# An antibody Fv against a Bacillus phosphopantetheine-binding protein

The target is a phosphopantetheine-binding protein from Bacillus, possibly a single domain of it: MRKVSRQGVEYIAPCTPTEQALVTAWESVLGVKRIGLLDNFYDLGGDSIKSIQVSSRLFQAGYKVEMKHLLKYPTIGATQRIC

The starting antibody Fv has these heavy-chain and light-chain sequences: VH: EVQLQQSGPELVKPGASVKISCKASGYTDYDNKMNWMKQSPEKSLEWIGEINMLTGKVTDNQKFKAKATLTVDKSSSTAYMQLKSLTSEDSAVYYCARLLYAYWGQGTSVTVSS VL: DIVLTQSPASLAVSLGQRATISCRASESVEDQGVDLLQWYQQKPGQPPKVLIYAATLLASGVPARFSGSGSGTDFSLNIHPVEEDDIAMYFCQQLGSPPLTFGGGTKLEIK

In silico complex, binder last:
């Protein structure tokens, strides 16, 4: 059984279309639900291969989030600047 | 900026061992995987394996299991690859790489000569 | 092991023209709906530099004249227009199934 952890992480909902697209892509690739802007990709089981898969899903949805940003920043909030 | 600095060139005799280092600096590293590759002059790149820099867990290419041992010093962010029982077939440039091969070390030349 | 066969082994192209390099995989490199195939450029004395992720996604800082295409087992790297700076070796790599494997390389020259 896959363990999903939200230990001590505040939930902040996506508020922009790009943030929602990132949440959807992360949920699909990681198999985790209710992802907020402060959740850490690598703490939820992400890795560099899964970052490619996220990037591919975003591209297919019409979003050009650069690969270097996905590799560099572990949270959606850091990848996208702020509500 | 991420930088991977490898140890210098090695000239060694057949049967010897060599230990190559790869020190990571200049970044916050969220993907804990370090990969190692071999590139000989007449052959393509070959994947040797990867090591988790946090846990030390190794996933290796079976072809290199008896030849290469991957380790890590977590406190210095340094990965090591030991090559043992060297032959002329081991003469190559060896690379470390991280973050989906976006960052590569400069390479370490190993020359095995009699 | 997934074998990647690149062709041609060597390619000479006039400045401003198109170079096309093929990479064929012995079996699918797909994982979770994504072809895990990358393209690299390597100049003498330097480590490889990633050009393309996931068969088609351009890496940061790479000029748009580089493009990747294909799916399943047949992939291509396209360079148009070819410039002097593109003289290099080019490799494909699959990340779909361990052990990770590379193509044999293609040398690009300007004629």
């Amino acid at each position: 059984m896959r363990k999903v952890s939200r230990q001590g992480v505040e939930y902040i909902a996506p508020c922009t279309p790009t943030e929602q697209a990132l949440v959807t892509a992360w949920e699909s690739v990681l198999g985790v639900k209710r992802i907020g802007l402060l959740d850490n990709f690598y703490d939820l089981g992400g890795d560099s291969i899964k970052s490619i898969q996220v990037s591919s899903r975003l591209f297919q949805a019409g979003y050009k989030v650069e690969m270097k940003h996905l590799l560099k920043y572990p949270t959606i909030g850091a990848t996208q600047r702020i509500c | 900026e991420v930088q991977l600095q490898q140890s210098g060139p090695e000239l060694v005799k057949p049967g010897a061992s060599v230990k190559i280092s790869c020190k990571a600096s200049g970044y916050t590293d969220y993907d804990n995987k370090m990969n190692w590759m071999k590139q000989s002059p007449e052959k393509s790149l070959e994947w040797i394996g990867e090591i988790n820099m946090l846990t030390g867990k190794v996933t290796d290419n079976q072809k290199f299991k008896a030849k290469a041992t991957l380790t890590v010093d977590k406190s210095s962010s340094t990965a090591y690859m030991q090559l043992k029982s060297l032959t002329s077939e081991d003469s190559a440039v060896y690379y470390c790489a991280r973050l989906l091969y976006a960052y590569w070390g400069q390479g370490t030349s190993v020359t095995v000569s009699s | 092991d997934i074998v990647l066969t690149q062709s041609p082994a060597s390619l000479a192209v006039s400045l401003g023209q198109r170079a096309t390099i093929s990479c064929r995989a012995s079996e699918s490199v797909e994982d979770q709906g994504v072809d895990l195939l990358q393209w690299y450029q390597q100049k003498p004395g330097q480590p490889p530099k990633v050009l393309i992720y996931a068969a088609t996604l351009l890496a940061s800082g790479v000029p748009a004249r580089f493009s990747g295409s294909g799916s399943g087992t047949d992939f291509s790297l396209n360079i148009h227009p070819v410039e002097e700076d593109d003289i290099a070796m080019y490799f494909c790599q699959q990340l779909g199934s361990p052990p990770l494997t590379f193509g044999g390389g293609t040398k690009l020259e300007i004629k």

The site is mostly helical, taking in target V29, Y42, the stretch from S48 to F59, and M67, K68 and L71. Loops supply D47, V65, E66 and P74. Residues are numbered sequentially along each chain, without a standard antibody scheme. All structures here are predictions, and all effects on binding are inferred from their computed scores, not measured.

At the start, heavy-chain Y30 lies against target Y42 and P74, heavy-chain D31 hydrogen-bonds to target S48, and heavy-chain L100 covers target S48, I49 and I52. Light-chain CDR-L1 follows the target helix from I49 to R57, while light-chain Y53, L57 and S60 reach target M67, F59 and K68, respectively. Each mutant is built on the best design so far, the incumbent, and compared with it.

## Around target M67 and K68

Light-chain Q38→Y, in CDR-L1, comes out behind in the prediction. The glutamine grazes target I52, and the tyrosine only grazes I52 and M67. Heavy-chain Y101 gains contact with target K68 and L71, while light-chain Y53 leaves target I52. These mixed changes do not clearly explain the result.

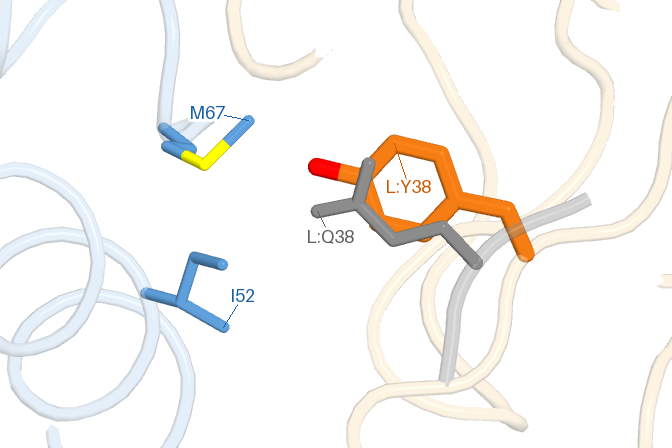
Light-chain Q38→Y near target I52 and M67, with the old side chain gray, the new one orange and target residues blue. Throughout, dashed lines are the polar contacts of just the one model drawn; a bond that most other predictions lack is treated as absent in the text.

Heavy-chain A102→L, in CDR-H3, is superior by the score and becomes the incumbent. The alanine makes no lasting contact, whereas leucine reaches target M67 and K68. Methionine and the hydrocarbon stem of lysine both suit a nonpolar partner, so the longer side chain probably covers surface that was going unused. Heavy-chain L100 also gains target M67. Light-chain Y53 gives up target I52 but now meets S55 and hydrogen-bonds to the M67 backbone.

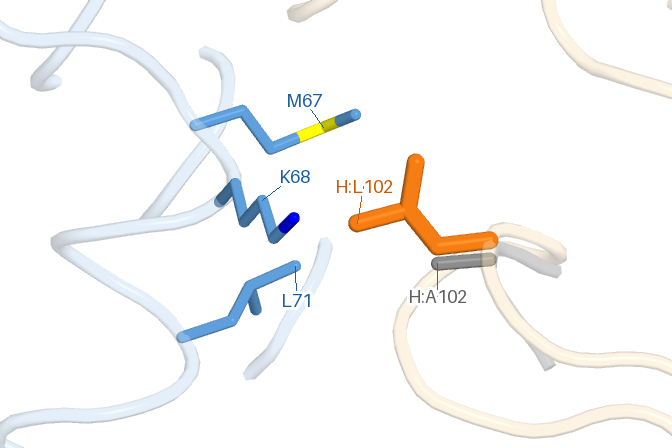
Heavy-chain A102→L beside target M67, K68 and L71.

Light-chain S60→K, in CDR-L2, falls behind in the prediction. Where serine brushes target E66 and K68, lysine forms a salt bridge with E66. However, heavy-chain L102 loses target M67, and light-chain Y53 loses its bond to that residue's backbone. An exposed ion pair competes with water and may be poor compensation.

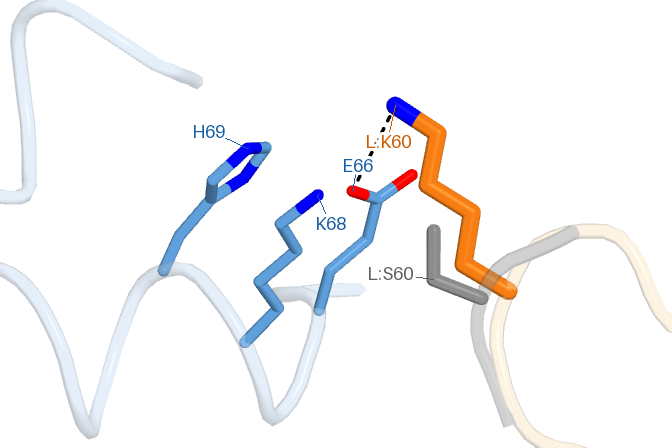
Light-chain S60→K with target E66, K68 and H69.

## CDR-H3 and the light-chain face

The double mutant heavy-chain L102→W / light-chain V34→R is far inferior by the score. The leucine had rested against target M67 and K68, and the CDR-L1 valine against target Q53 and S56. The mutant cannot be placed reliably on the target, so its contacts are unknown. Tryptophan may be too bulky, or arginine may be repelled by target R57, but the two effects cannot be separated.

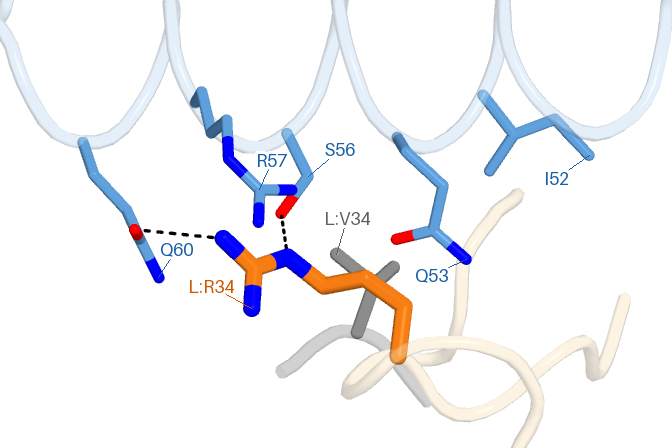
Light-chain V34→R with target I52, Q53, S56 and R57.

With heavy-chain Y103→L / light-chain Y53→F, the design comes out behind in the prediction. Y103, in CDR-H3, only skims target K68, and leucine there has no consistent partner. Y53, a framework residue, hydrogen-bonds to target S55 and the M67 backbone. Phenylalanine lacks the hydroxyl and keeps only nonpolar contact with M67, which heavy-chain L100 and L102 both lose. The missing hydroxyl is a plausible cause, though it is not isolated here.

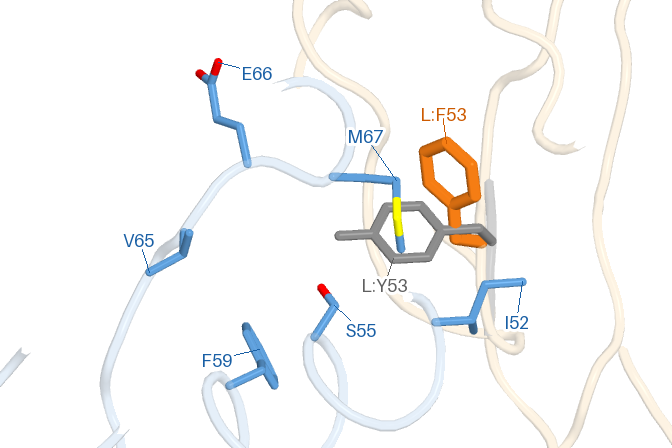
Light-chain Y53→F among target I52, S55, E66 and M67.

Light-chain Y53→L, made alone, is inferior by the score. Leucine touches target I52 but keeps none of the tyrosine's links to S55 and M67. Heavy-chain L102 also parts from target M67 and K68, and light-chain Q32 loses its hydrogen bond to target Q53. Nonpolar character alone seems insufficient at this position.

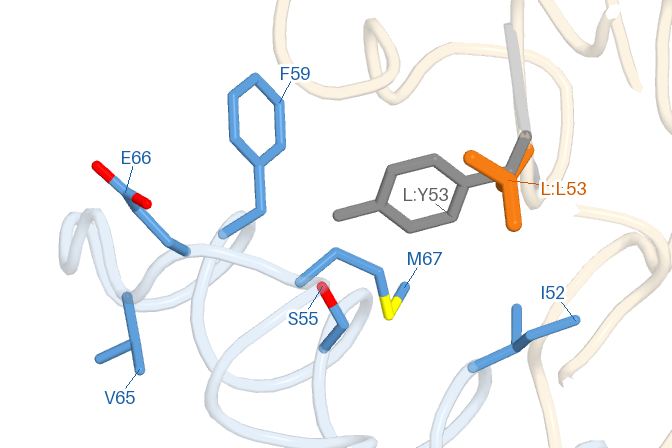
Light-chain Y53→L among target I52, S55 and M67.

The prediction puts light-chain L36→F, in CDR-L1, behind the incumbent. The ring retains leucine's contacts with target I49 and I52 and adds Q53. Yet light-chain D31 and Q32 both lose their hydrogen bonds to target Q53, and heavy-chain D31 loses its bond to the target S48 backbone. The extra bulk probably displaces these polar partners.

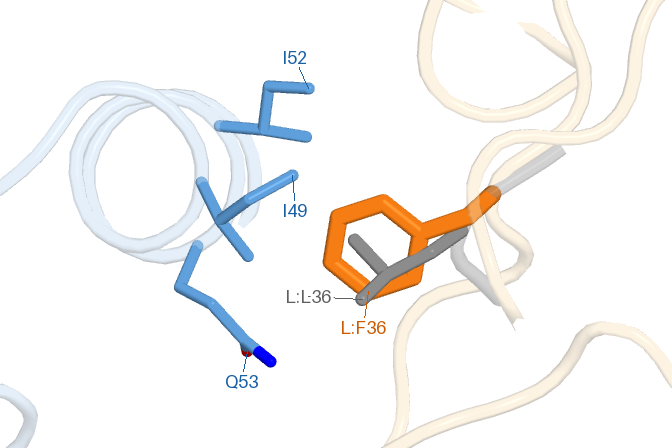
Light-chain L36→F against target I49, I52 and Q53.

Light-chain Y53→F / S60→R comes out far behind in the prediction. Phenylalanine again touches target M67 without the tyrosine's hydrogen bonds, and heavy-chain L102 again loses M67. Arginine lies against target E66, which serine only brushed, but forms no salt bridge. One does appear between heavy-chain E1 and target K68, without rescuing the design. Either substitution, or both, could account for the drop.

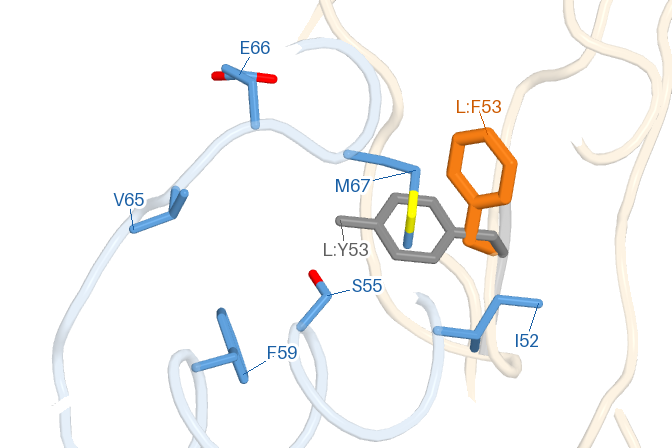
Light-chain Y53→F with target S55, V65, E66 and M67.

## Target L71 and the surface around I52

Heavy-chain L99→W, in CDR-H3, is about level with the incumbent by the score. Tryptophan keeps leucine's contact with target L71 and extends to K72, while light-chain Q32 sits less closely against target Q53. There appears to be room for a large ring, but no reward for it, and leucine stays.

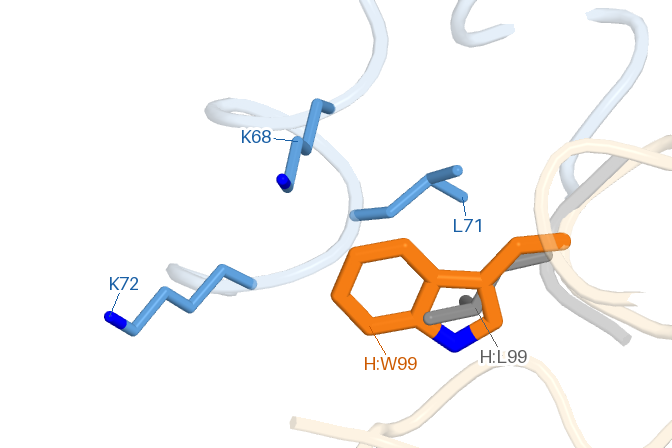
Heavy-chain L99→W beside target K68, L71 and K72.

Light-chain A54→Q, in CDR-L2, is far inferior by the score. The alanine makes only glancing contact with target I52, and with glutamine no dependable complex is predicted. One possible reading is that the position lies too close to the target helix for a longer side chain. A residue can matter for the space it leaves.

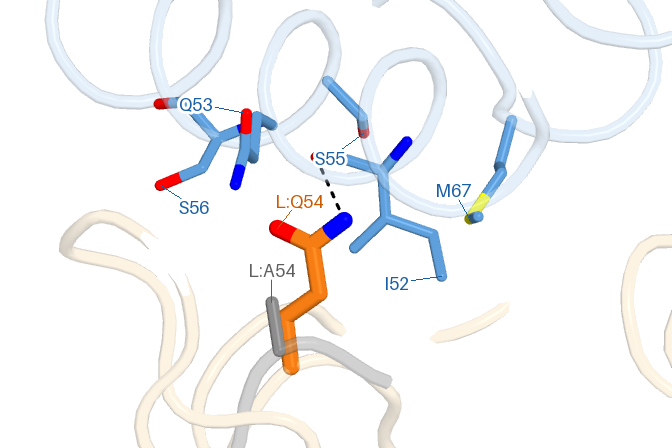
Light-chain A54→Q facing target I52, S55 and S56.

Light-chain Y53→R ends up behind in the prediction. Arginine lies along target M67 but, although it can donate hydrogen bonds, reproduces neither the bond to S55 nor that to the M67 backbone. Heavy-chain L100 and L102 both lose M67. As with the other replacements of Y53, light-chain L57 picks up target S55, to little avail. Tyrosine probably suits this spot because its rigid ring holds a hydroxyl in the right place.

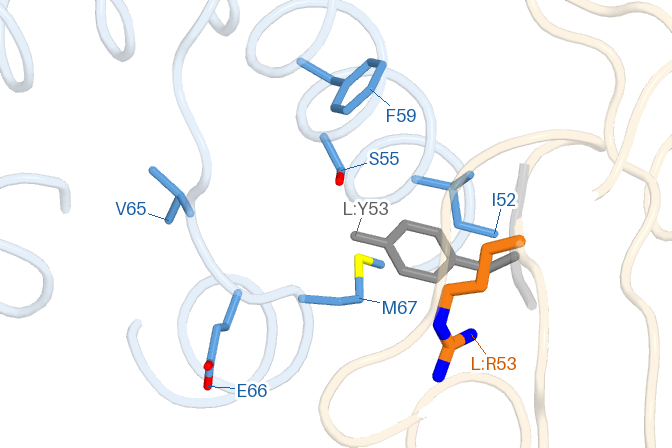
Light-chain Y53→R among target I52, S55, E66 and M67.

Heavy-chain L99→Y leaves the prediction essentially unchanged. Tyrosine meets target L71 as leucine does, and its hydroxyl finds no partner on the target. Heavy-chain D31 loses its bond to the target S48 backbone and light-chain L36 slips off target I49, at no evident net cost.

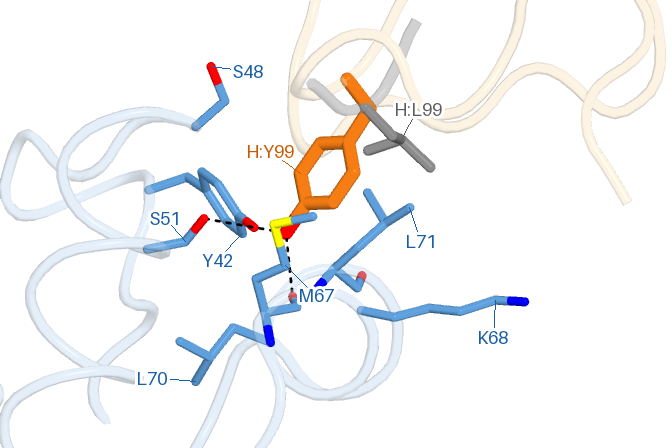
Heavy-chain L99→Y with target Y42, M67, K68 and L71.

By the score, heavy-chain L99→F roughly ties with the incumbent. It preserves the contact with target L71 and changes nothing elsewhere. Leucine and all the aromatics tried apparently cover L71 about equally well, and leucine is retained.

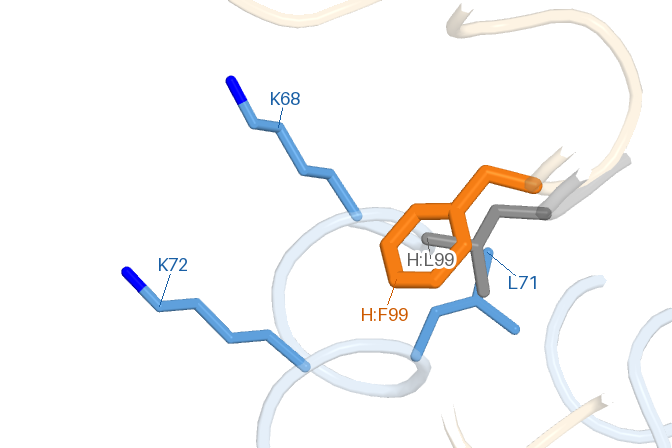
Heavy-chain L99→F beside target K68, L71 and K72.

Heavy-chain L100→F / light-chain V34→I is inferior by the score. Isoleucine keeps valine's contacts with target Q53 and S56. Phenylalanine, in CDR-H3, retains target I52 and M67 but trades S48 and I49 for L71. Heavy-chain L102 loses target M67, and light-chain Y53 loses its bond to the M67 backbone. Crowding by the ring would fit these changes, although the isoleucine may contribute.

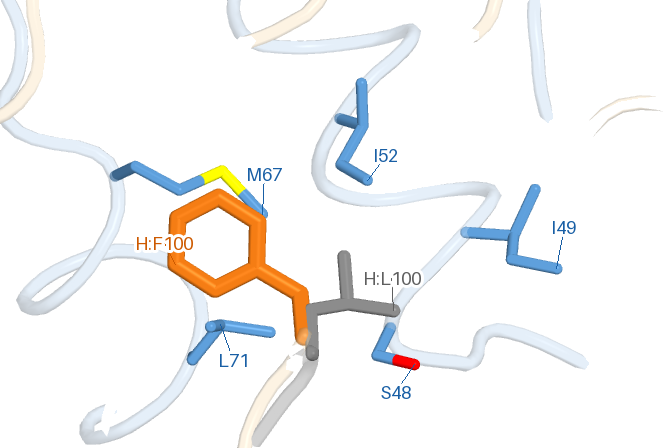
Heavy-chain L100→F among target S48, I49, I52, M67 and L71.

Light-chain A54→F lands far behind in the prediction. In place of alanine's light touch on target I52, there is no trustworthy bound arrangement to inspect. Polar glutamine and nonpolar phenylalanine fare alike, which suggests that size is the difficulty.

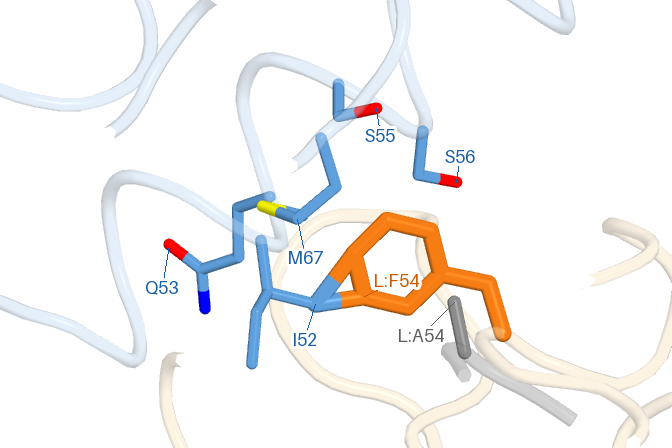
Light-chain A54→F facing target I52, S55, S56 and M67.

## The light-chain loops and the target S48 helix

Light-chain Q32→N / A59→L comes out ahead in the prediction, and both substitutions enter the incumbent. In CDR-L1, asparagine keeps glutamine's hydrogen bond to target Q53 and its backbone bond to R57, and adds a further bond to R57. The shorter amide may fit better between them. In CDR-L2, leucine just reaches target E66 and M67, where alanine had no regular contact. Light-chain S60 gains a hydrogen bond to target K68, while heavy-chain D31 loses its bond to the target S48 backbone and heavy-chain L100 leaves target I49. Neither substitution is tested alone, so the credit belongs to the pair.

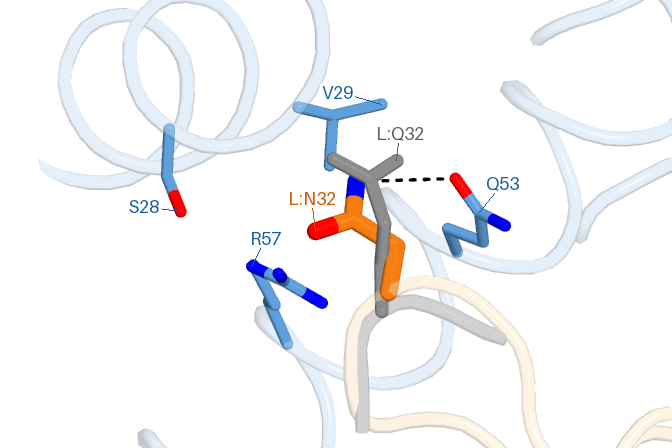
Light-chain Q32→N with target V29, Q53 and R57.

Heavy-chain L100→A is superior by the score and is carried forward. Alanine still contacts target S48, I52 and M67, giving up only L71. Heavy-chain D31 recovers its bond to the target S48 backbone and heavy-chain K33 forms a salt bridge with target D47, though light-chain S60 loses its bond to target K68. The smaller side chain may let CDR-H1 settle closer, a reading consistent with the phenylalanine-containing mutant.

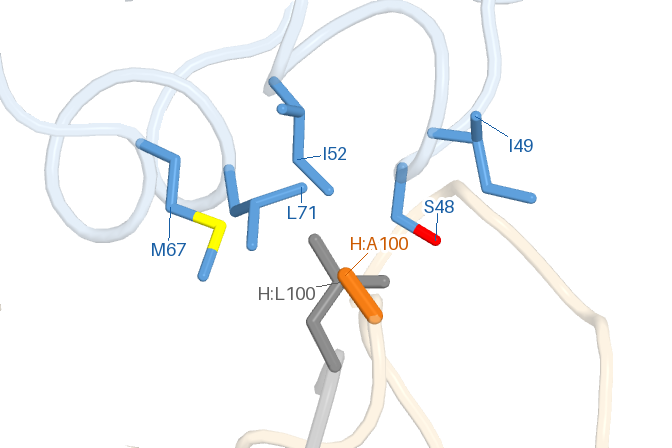
Heavy-chain L100→A among target S48, I52, M67 and L71.

## What the target wants from a binder

The best design combines heavy-chain L100→A / A102→L with light-chain Q32→N / A59→L. It comes out far ahead of the start in the prediction, and its interface is modelled with confidence.

Its sequences are: VH: EVQLQQSGPELVKPGASVKISCKASGYTDYDNKMNWMKQSPEKSLEWIGEINMLTGKVTDNQKFKAKATLTVDKSSSTAYMQLKSLTSEDSAVYYCARLAYLYWGQGTSVTVSS VL: DIVLTQSPASLAVSLGQRATISCRASESVEDNGVDLLQWYQQKPGQPPKVLIYAATLLLSGVPARFSGSGSGTDFSLNIHPVEEDDIAMYFCQQLGSPPLTFGGGTKLEIK

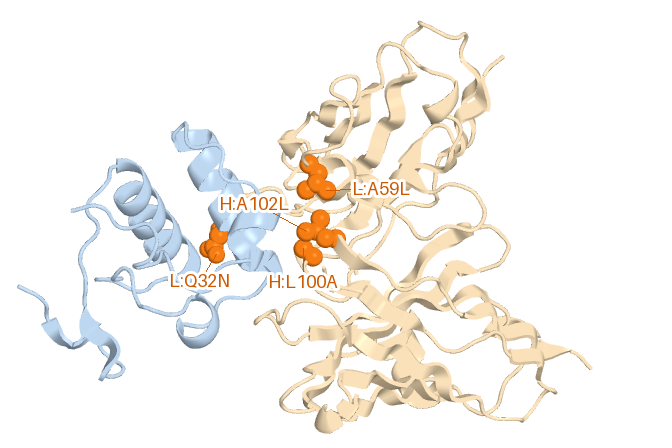
The whole final complex, with the target pale blue, the binder pale orange and side chains that differ from the start as orange spheres.

The predictions favor a nonpolar center over target I52, M67 and L71. Heavy-chain 102 does well as leucine, covering target M67, K68 and L71, and heavy-chain 100 as the smaller alanine. Heavy-chain 99 accepts leucine or an aromatic. Light-chain 53 is best kept as tyrosine, which combines contact with target M67 and hydrogen bonds to S55 and the M67 backbone. Light-chain 36 suits leucine, and light-chain 54 should stay small.

Around this center, the favored design places polar side chains: light-chain D31 and N32 at target Q53 and R57, light-chain S60 at target E66, and heavy-chain D31 and K33 at target S48 and D47. Heavy-chain Y30 covers target Y42 and P74, and light-chain L57 covers target S56 and F59, though neither is varied here.

The predictions argue against enlarging light-chain 36, 38 or 54, replacing light-chain Y53, or putting a long basic residue at light-chain 60. A new contact seems to be worth little if it disturbs those already made with target M67 and Q53.